A binder at this site on PhnH has to satisfy mixed chemistry: nonpolar side chains on helices, strands and loops lie beside charged groups and exposed backbone. Covering the former releases water, while burying the latter without partners costs energy. The target is the PhnH subunit of alpha-D-ribose 1-methylphosphonate 5-triphosphate synthase from an unclassified Variovorax, and the binders are a ranked series of nanobody variants. None was made or assayed; all structures and binding effects are computed.

Target sequence: MSAVLSDLGLAWEHPVHGAQQTFRVLLAAMSHPGRVYSLPPAAIAGVQPPSVSDGHAMSIAATVSLLTLLDAESSVHFAGPQDASALAGYFRFHCGVRTVSLDQSQFAYGRGSHVDGESCERMQQGSDTAPQDGATLVLDVDGLAMHAQKGEVQVLRARGPGVQTQSVLSVRGSLPALWRWRAQQGDAFPRGIDLLLCSGDHVAAIPRSTLLALETPPCI

Starting nanobody: DVQLVESGGGLVQAGGSLGLSCAASGTTDNIFYMGWYRQAPGKQREMVATSLVGGFTRYADSAKGRFTISRDNAKNTVYLQMNSLKPEDTAVYYCNYFTMIGPFRRKGYWGQGTQVTVSS

Predicted complex (target, then binder):
Amino acid sequence: MSAVLSDLGLAWEHPVHGAQQTFRVLLAAMSHPGRVYSLPPAAIAGVQPPSVSDGHAMSIAATVSLLTLLDAESSVHFAGPQDASALAGYFRFHCGVRTVSLDQSQFAYGRGSHVDGESCERMQQGSDTAPQDGATLVLDVDGLAMHAQKGEVQVLRARGPGVQTQSVLSVRGSLPALWRWRAQQGDAFPRGIDLLLCSGDHVAAIPRSTLLALETPPCI
Amino acid sequence: DVQLVESGGGLVQAGGSLGLSCAASGTTDNIFYMGWYRQAPGKQREMVATSLVGGFTRYADSAKGRFTISRDNAKNTVYLQMNSLKPEDTAVYYCNYFTMIGPFRRKGYWGQGTQVTVSS
């Protein structure tokens, strides 16, 4: 009954079902930028995120999203000095993915406290004729809410495809410089990167086609 | 099978106007955008204008104020109205669109192009 796989952290008990449920949530998130979705129990069943030396585990949402998105034909980069070999080992074992440098990766993972605009600028942006080569950043943050919040949060106002008028998204645990960079990327379209924000078992997507305005934080 | 057909190219004098159209056949209901690109001899293909679902548009700096992209969703057709044409606008103009084939995965389709020549 016990499998050798337990030494690396666990993936889905039922991989096809878990991937299908996660895929549907990710598709919905991409179709409705800025909306926050919960992963259903079937999408996370049996998954134990990879253990990290600093006691900060990858969120379950980021884990199942990457398990769904990565395969042997994909490339990934784990940003930050900690835990890169443990994360690389986990996803190589479960997905067969290659770990590469940030500027060569199709996917990158990082925590909101470590990824700034300079990091995003180094990622593959694609070209005007091959924008599909633009990378995806999976970003673990501390909180996501579909309304303006006070305090140490970034409030984003989104418009564009899949947003009926505007949507409001508050993000806790990200660097302001990331959002200043991202808000300036509207003129680069169709080049750019896509963002998948993860917190706990929740996700929200901000595709490169989404226009963002940064709201001034409420008065202190 | 998805096919894009451009029309409306030709020879025009500097300062003149020209309208391009691009019709898509076999298009699915997937979320996508349509755009116009151009390639001058010896240069890389560059974006000119894009039209996103919901009426959002973007233009290259060289096209702003002179070119207008528009869509007719009932006909799956995108248009490019080019005014105040200059000799440097001479290029093959391509229609392009992208569909979503999965989360964070896209596929692009291109037309065969239509020649626009602006004489001095």
């Amino acid at each position: 009954m016990s499998a050798v796989l337990s030494d690396l952290g666990l993936a889905w008990e039922h991989p096809v079902h878990g991937a299908q449920q996660t895929f549907r949530v990710l598709l919905a998130a991409m179709s409705h930028p800025g909306r926050v979705y919960s992963l259903p129990p079937a999408a996370i069943a049996g998954v134990q995120p990879p253990s990290v030396s600093d006691g900060h585990a990858m969120s379950i949402a980021a884990t199942v999203s990457l398990l769904t998105l990565l395969d042997a034909e994909s490339s990934v980069h784990f940003a930050g000095p900690q835990d890169a070999s443990a994360l690389a080992g986990y996803f190589r074992f479960h997905c067969g993915v290659r770990t590469v440098s940030l500027d060569q990766s199709q996917f990158a993972y990082g925590r909101g406290s470590h990824v700034d605009g300079e990091s995003c600028e180094r990622m593959q942006q694609g070209s005007d004729t091959a924008p599909q080569d633009g990378a995806t950043l999976v970003l673990d943050v501390d909180g996501l809410a579909m309304h303006a919040q006070k305090g140490e949060v970034q409030v984003l106002r989104a418009r564009g495809p899949g947003v009926q008028t505007q949507s409001v998204l508050s993000v806790r645990g990200s660097l302001p410089a990331l959002w200043r960079w991202r808000a300036q990327q509207g003129d680069a379209f169709p080049r750019g990167i896509d963002l998948l924000l993860c917190s706990g078992d929740h996700v929200a997507a901000i595709p490169r086609s989404t226009l963002l305005a940064l709201e001034t934080p409420p008065c202190i | 099978d998805v096919q894009l057909v451009e029309s409306g190219g030709g020879l025009v004098q500097a300062g003149g106007s020209l309208g391009l159209s691009c019709a898509a056949s076999g298009t699915t209901d997937n979320i996508f955008y349509m755009g116009w690109y151009r390639q001058a001899p010896g240069k890389q293909r560059e974006m000119v204008a894009t039209s996103l679902v919901g009426g959002f548009t973007r233009y290259a700096d060289s096209a702003k104020g002179r070119f207008t992209i528009s869509r007719d969703n009932a006909k799956n057709t995108v248009y490019l109205q080019m005014n105040s044409l200059k000799p440097e606008d001479t290029a093959v103009y391509y229609c392009n669109y992208f569909t979503m084939i999965g989360p964070f995965r896209r596929k692009g389709y291109w037309g065969q192009g239509t020649q626009v020549t602006v004489s001095s």

All swaps are in the nanobody. Each design is built from and compared with the current lead, initially this starting sequence.

### Design 1

With p.Phe56His/p.Phe104Lys/p.Arg106Ala, predicted affinity decreases sharply. In the current lead, binder Phe56 touches target Gly160, Phe104 nestles among target Met30, Leu69, Thr136, Asp194 and Leu196, and Arg106 forms a salt bridge with that aspartate. The variant has no reliable pose. Burying lysine in largely nonpolar surroundings while removing a salt bridge is a plausible cause.

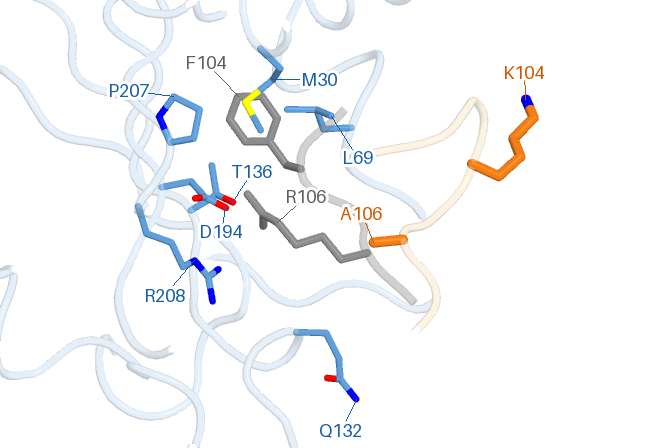
Binder p.Phe104Lys/p.Arg106Ala overlaid on the earlier pose near target Met30, Leu69 and Asp194, with old side chains gray, new ones orange and target residues blue. These views use one predicted model apiece and draw its polar contacts as dashes; only those that persist from model to model count as bonds in the text.

### Design 2

The pair p.Tyr33Val/p.Pro103Gly is expected to hurt badly. Binder Tyr33, in CDR1, rests against target Phe189 and Pro190, while Pro103, in CDR3, meets the target's helical Phe23, Leu26 and Leu27. The variant cannot be placed confidently. Both swaps remove nonpolar surface, and glycine may also loosen CDR3.

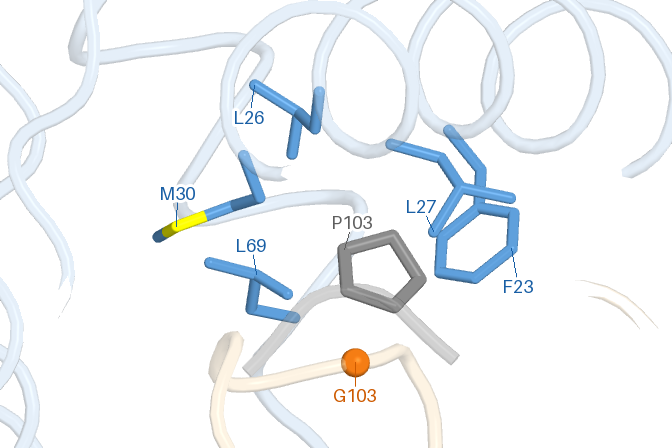
Binder p.Pro103Gly beside target Phe23, Leu26 and Leu27.

### Design 3

On its own, p.Tyr33Phe leaves predicted affinity essentially unchanged. Either ring covers target Phe189 and Pro190, suggesting that the hydroxyl contributes little. The current lead keeps tyrosine.

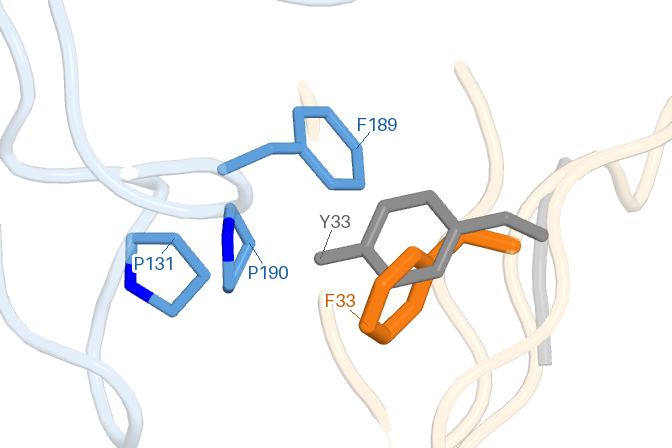
Binder p.Tyr33Phe beside target Phe189 and Pro190.

### Design 4

Predicted affinity increases with p.Arg58Lys. In CDR2, the arginine hydrogen-bonds to the backbone of target Gly186 and leans on Phe189. Lysine instead bonds to the backbone of target Asp187 and Phe189. Its shorter reach may suit this loop, despite the like charge of target Arg191 nearby. This becomes the current lead.

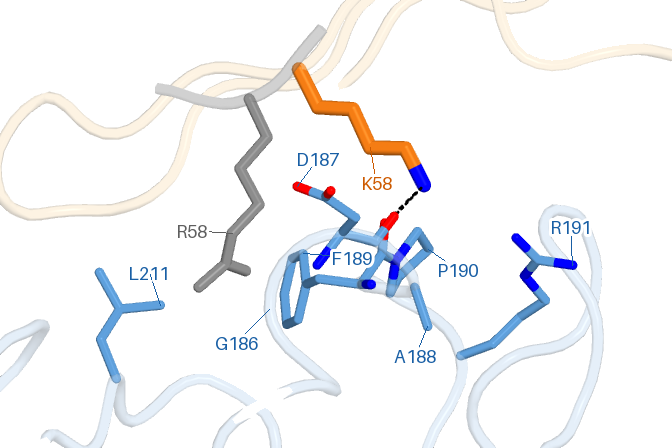
Binder p.Arg58Lys near target Gly186, Asp187, Phe189 and Arg191.

### Design 5

The p.Leu52Phe variant is less likely to bind, by the model. Both side chains reach from CDR2 to target Phe189, so the ring gains no new partner, and binder Phe32 loses its contact with target Ser209. In this setting, the extra bulk may disturb its neighbors.

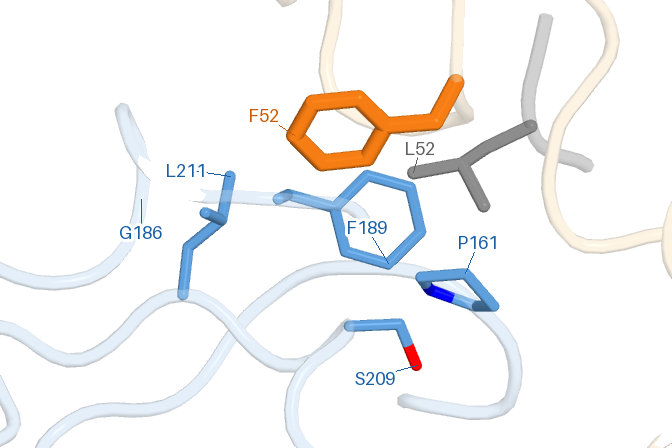
Binder p.Leu52Phe near target Pro161, Phe189 and Ser209.

### Design 6

Combining p.Tyr33Thr/p.Phe104Met decreases predicted affinity greatly. The binder gives up one ring against target Phe189 and another in the pocket around target Met30 and Leu196, and no dependable pose remains. Threonine is short, and flexible methionine may not reproduce a ring's shape, but their effects cannot be separated.

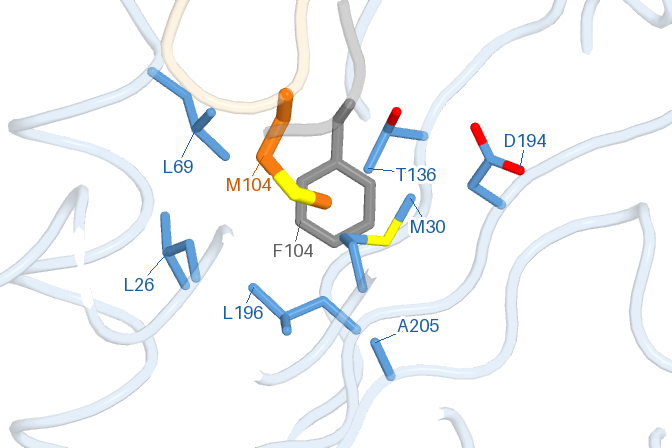
Binder p.Phe104Met among target Met30, Leu69 and Leu196.

### Design 7

By the model, p.Tyr33Lys/p.Phe104Trp/p.Arg106Tyr makes the nanobody far less likely to bind. Its placement is uncertain, so only the old contacts guide us. Lysine replaces a ring beside target Phe189, tryptophan may overfill the pocket, and tyrosine cannot keep the salt bridge to target Asp194.

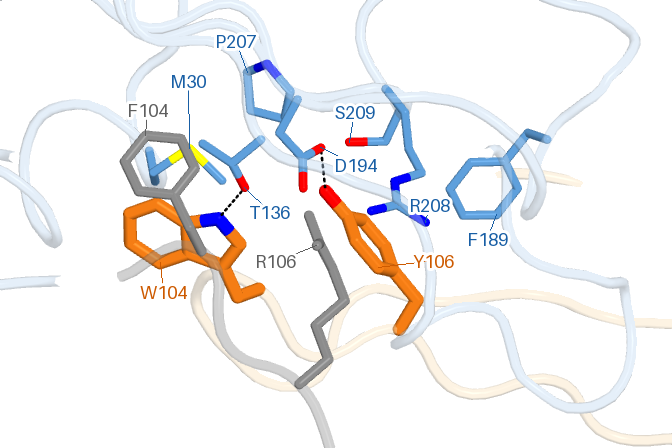
Binder p.Phe104Trp/p.Arg106Tyr near target Met30, Thr136 and Asp194.

### Design 8

Together, p.Lys58Gly/p.Phe98Glu/p.Arg105Tyr are expected to hurt severely. Glycine cannot make lysine's side-chain hydrogen bonds, and glutamate puts charge where CDR3's Phe98 covers target Pro131 and Gln132. Binder Arg105 bonds to target Ser74 and the Leu69 backbone while lying against Phe107, an arrangement tyrosine would struggle to copy. With no credible pose, any of these could be responsible.

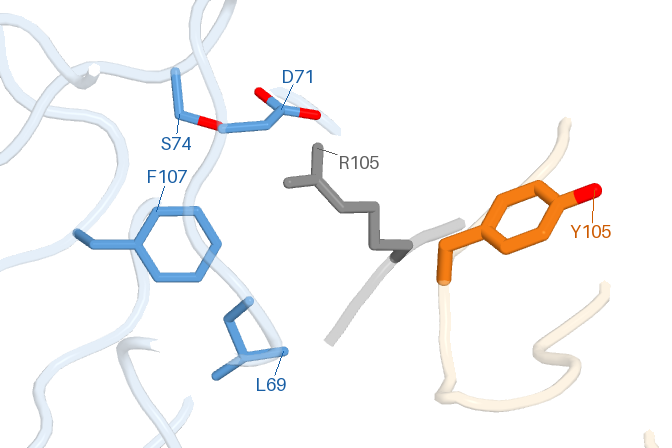
Binder p.Arg105Tyr overlaid on the earlier pose near target Leu69, Ser74 and Phe107.

### Design 9

The single swap p.Phe104Gln brings a large decrease in predicted affinity. Losing this ring alone is enough to leave the complex unresolved. A polar amide probably pays to shed water without matching phenylalanine's fit against target Met30, Leu69 and Leu196.

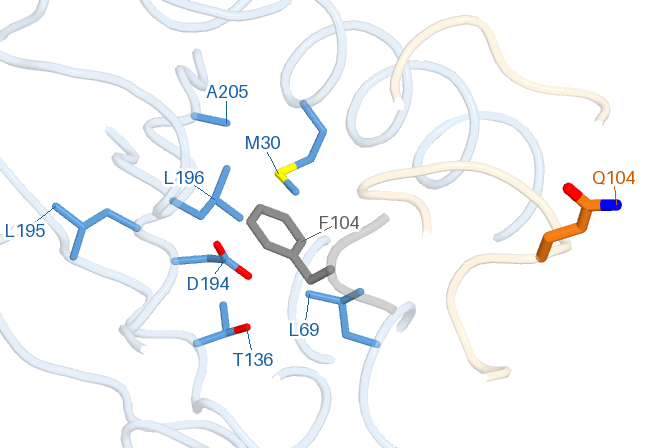
Binder p.Phe104Gln overlaid on the earlier pose among target Met30, Leu69 and Leu196.

### Design 10

With p.Phe56Thr/p.Pro103Val/p.Arg106Ser, the design is much less likely to bind, by the model. In the current lead, CDR2's Phe56 spans target Gly160, Pro161 and Leu211, a lot for threonine to cover. Valine lacks proline's backbone constraint, and serine has no charge to offer target Asp194. No trustworthy pose emerges to distinguish these explanations.

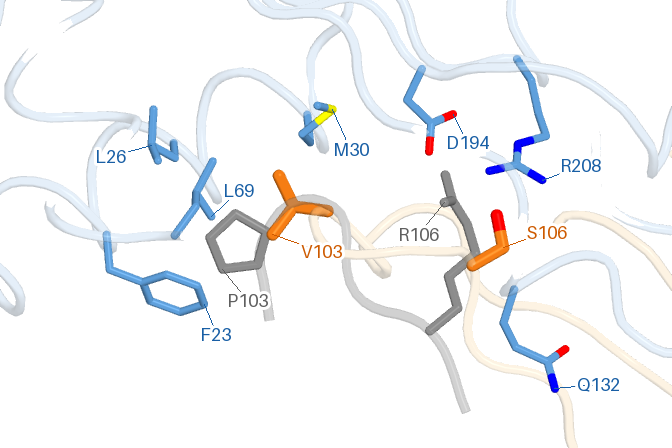
Binder p.Pro103Val/p.Arg106Ser near target Phe23, Leu26 and Asp194.

### Design 11

Predicted affinity decreases steeply for p.Pro103Tyr/p.Phe104His/p.Arg106Phe. The model cannot position this variant reliably. Tyrosine may crowd the target helix at Phe23, histidine makes the pocket's occupant more polar, and phenylalanine removes the charged partner of target Asp194.

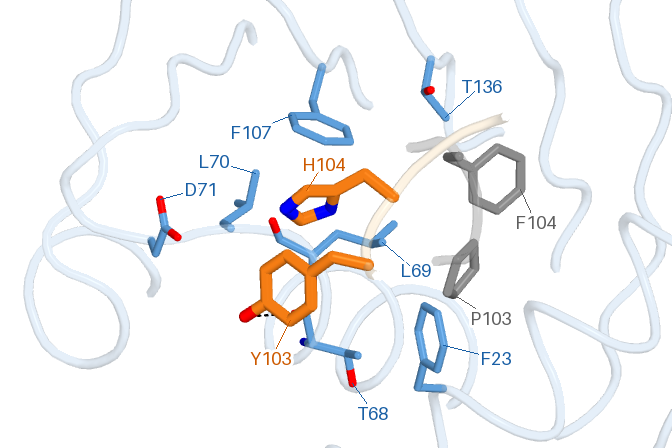
Binder p.Pro103Tyr/p.Phe104His near target Phe23, Leu69 and Thr136.

### Design 12

The swaps p.Pro103Leu/p.Arg106Gly are expected to hurt a great deal. No convincing complex forms, although leucine is chemically suited to target Leu26 and Leu27. Removing proline and adding glycine could make CDR3 floppier, on top of sacrificing its salt bridge.

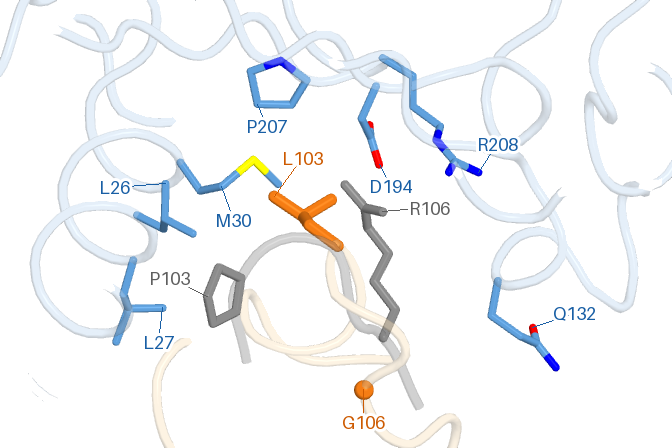
Binder p.Pro103Leu/p.Arg106Gly overlaid on the earlier pose near target Leu26, Leu27 and Asp194.

### Design 13

Alone, p.Pro103Ser makes binding far less likely, by the model. The current lead's proline touches target Phe23, Leu26, Leu27 and Leu69, whereas the serine variant has no settled pose. This isolates the position's importance, though proline could be supplying nonpolar contact, loop shape or both.

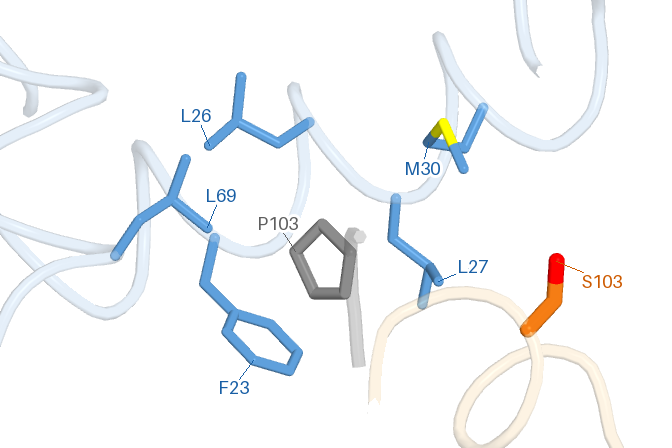
Binder p.Pro103Ser overlaid on the earlier pose beside target Phe23, Leu26 and Leu27.

### Design 14

For p.Phe32Tyr/p.Phe98Met/p.Met100Arg, predicted affinity decreases. CDR1's Phe32 contacts target Phe189 and Ser209, but tyrosine only grazes Phe189. Binder Met98 keeps target Pro131 and loses Gln132. CDR3's Met100 lies against target Met30, whereas arginine merely brushes Ser31. Binder Tyr37 also loses target Thr129, so the cost may be spread over several thinned contacts.

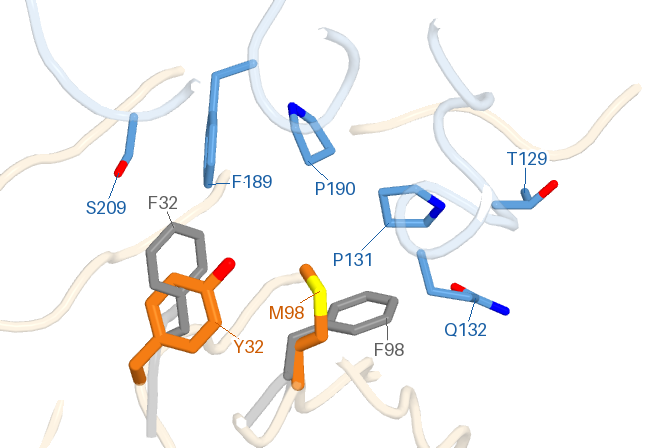
Binder p.Phe32Tyr/p.Phe98Met near target Pro131, Phe189 and Ser209.

### Design 15

The combination p.Phe56Ile/p.Met100Arg/p.Pro103Glu is expected to hurt heavily. It removes the ring over target Pro161 and introduces charges where the binder meets target Met30 and the helical leucines. The pose is uncertain, but desolvating those charges would probably be expensive.

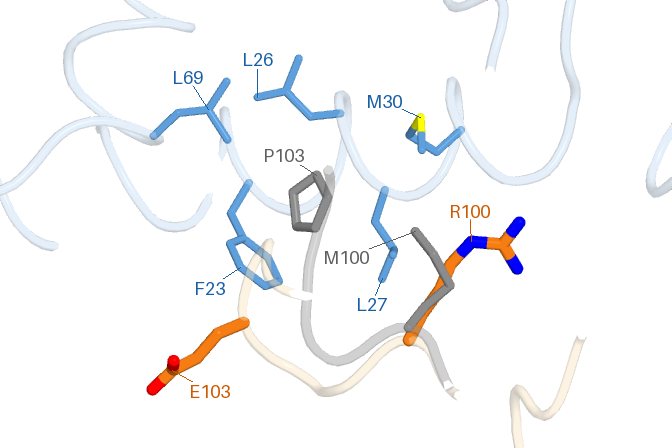
Binder p.Met100Arg/p.Pro103Glu overlaid on the earlier pose near target Phe23, Leu27 and Met30.

### Design 16

A large decrease in predicted affinity follows p.Phe32Arg/p.Pro103Ile/p.Arg105His. Again there is no reliable complex. Isoleucine may distort the CDR3 turn, histidine may fall short of target Ser74 and Leu69, and arginine replaces a ring beside target Phe189. Design 4 remains the current lead.

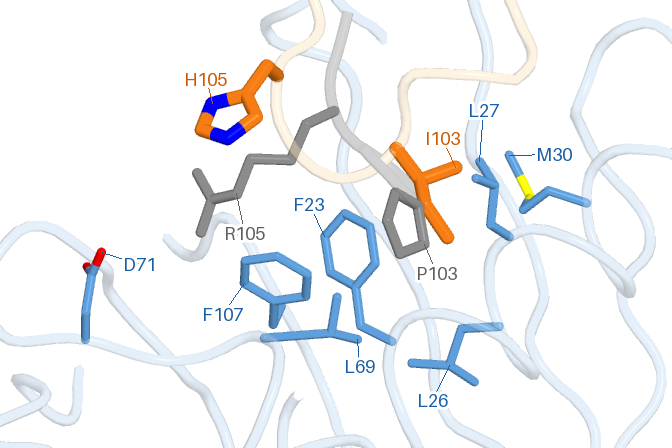
Binder p.Pro103Ile/p.Arg105His overlaid on the earlier pose near target Phe23, Leu69 and Phe107.

### Design 17

With p.Phe32Glu/p.Leu52Phe/p.Lys58Phe, predicted affinity increases sharply. Binder Phe52 and Phe58 each contact target Pro161, Phe189 and Ser209, replacing leucine's narrower contact and lysine's hydrogen bonds. Binder Glu32 has no stable partner. Elsewhere, binder Met47 gains a backbone hydrogen bond to target Asp128 and touches Pro190, binder Thr50 reaches target Phe189, and binder Tyr33 loses target Pro190.

Since Phe52 alone is expected to hurt in design 5, context evidently matters. The CDR2 rings may settle together once binder Phe32 is gone, though no swap can take sole credit. All three carry forward into the current lead.

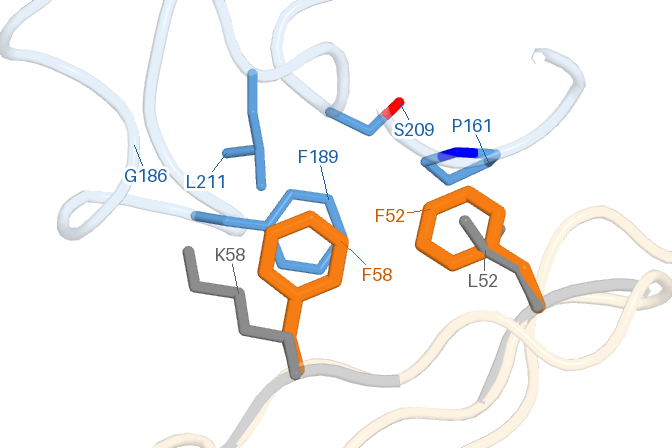
Binder p.Leu52Phe/p.Lys58Phe near target Pro161, Phe189 and Ser209, with the old binder overlaid on the new pose.

### Design 18

The pair p.Val53Pro/p.Phe98Met is expected to help. Neither residue at CDR2 position 53 makes lasting target contact, and methionine touches target Pro131 as phenylalanine does. Binder Tyr37 gains target Pro190 but loses Thr129 and its hydrogen bond to the Asp128 backbone. Binder Phe58 adds target Leu211, and binder Arg106 adds target Gln132. These exchanges do not clearly explain the result, although proline might stiffen CDR2. Both swaps are kept.

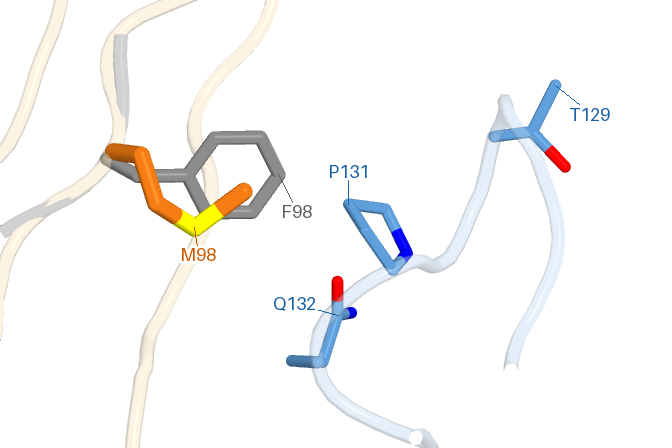
Binder p.Phe98Met beside target Thr129, Pro131 and Gln132.

### What the predictions favor

Design 18 is the overall best, with far higher predicted affinity than the start, from which it differs by p.Phe32Glu/p.Leu52Phe/p.Val53Pro/p.Arg58Phe/p.Phe98Met.

Final nanobody: DVQLVESGGGLVQAGGSLGLSCAASGTTDNIEYMGWYRQAPGKQREMVATSFPGGFTFYADSAKGRFTISRDNAKNTVYLQMNSLKPEDTAVYYCNYMTMIGPFRRKGYWGQGTQVTVSS

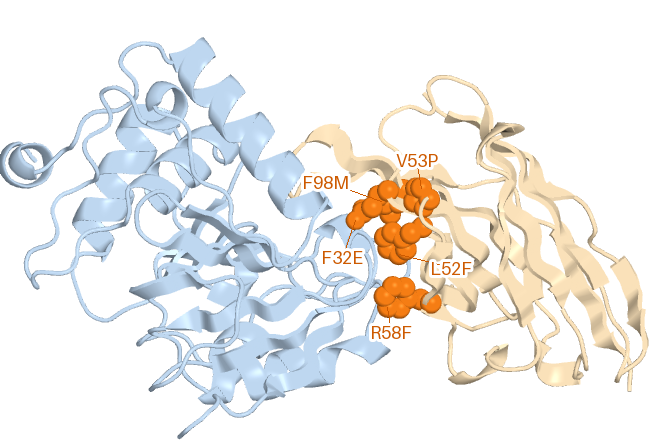
The final complex, with target pale blue, binder pale orange and side chains that differ from the start as orange spheres.

In CDR3, the predictions favor Pro103 against the target's nonpolar helix and Phe104 in the adjoining pocket, both supported by single swaps. They also favor nonpolar Met100, hydrogen-bonding Arg105 and salt-bridging Arg106, though these are only changed in combinations. Binder position 98 can cover target Pro131 with phenylalanine or methionine.

Around target Pro161 and Phe189, the preference is for aromatic surface: tyrosine or phenylalanine at binder position 33, plus Phe52, Phe56 and Phe58, in the company of Glu32 and Pro53. The predictions argue against polar replacements at binder positions 103 and 104, stripping the CDR3 arginines, or adding CDR2 bulk without considering its neighbors.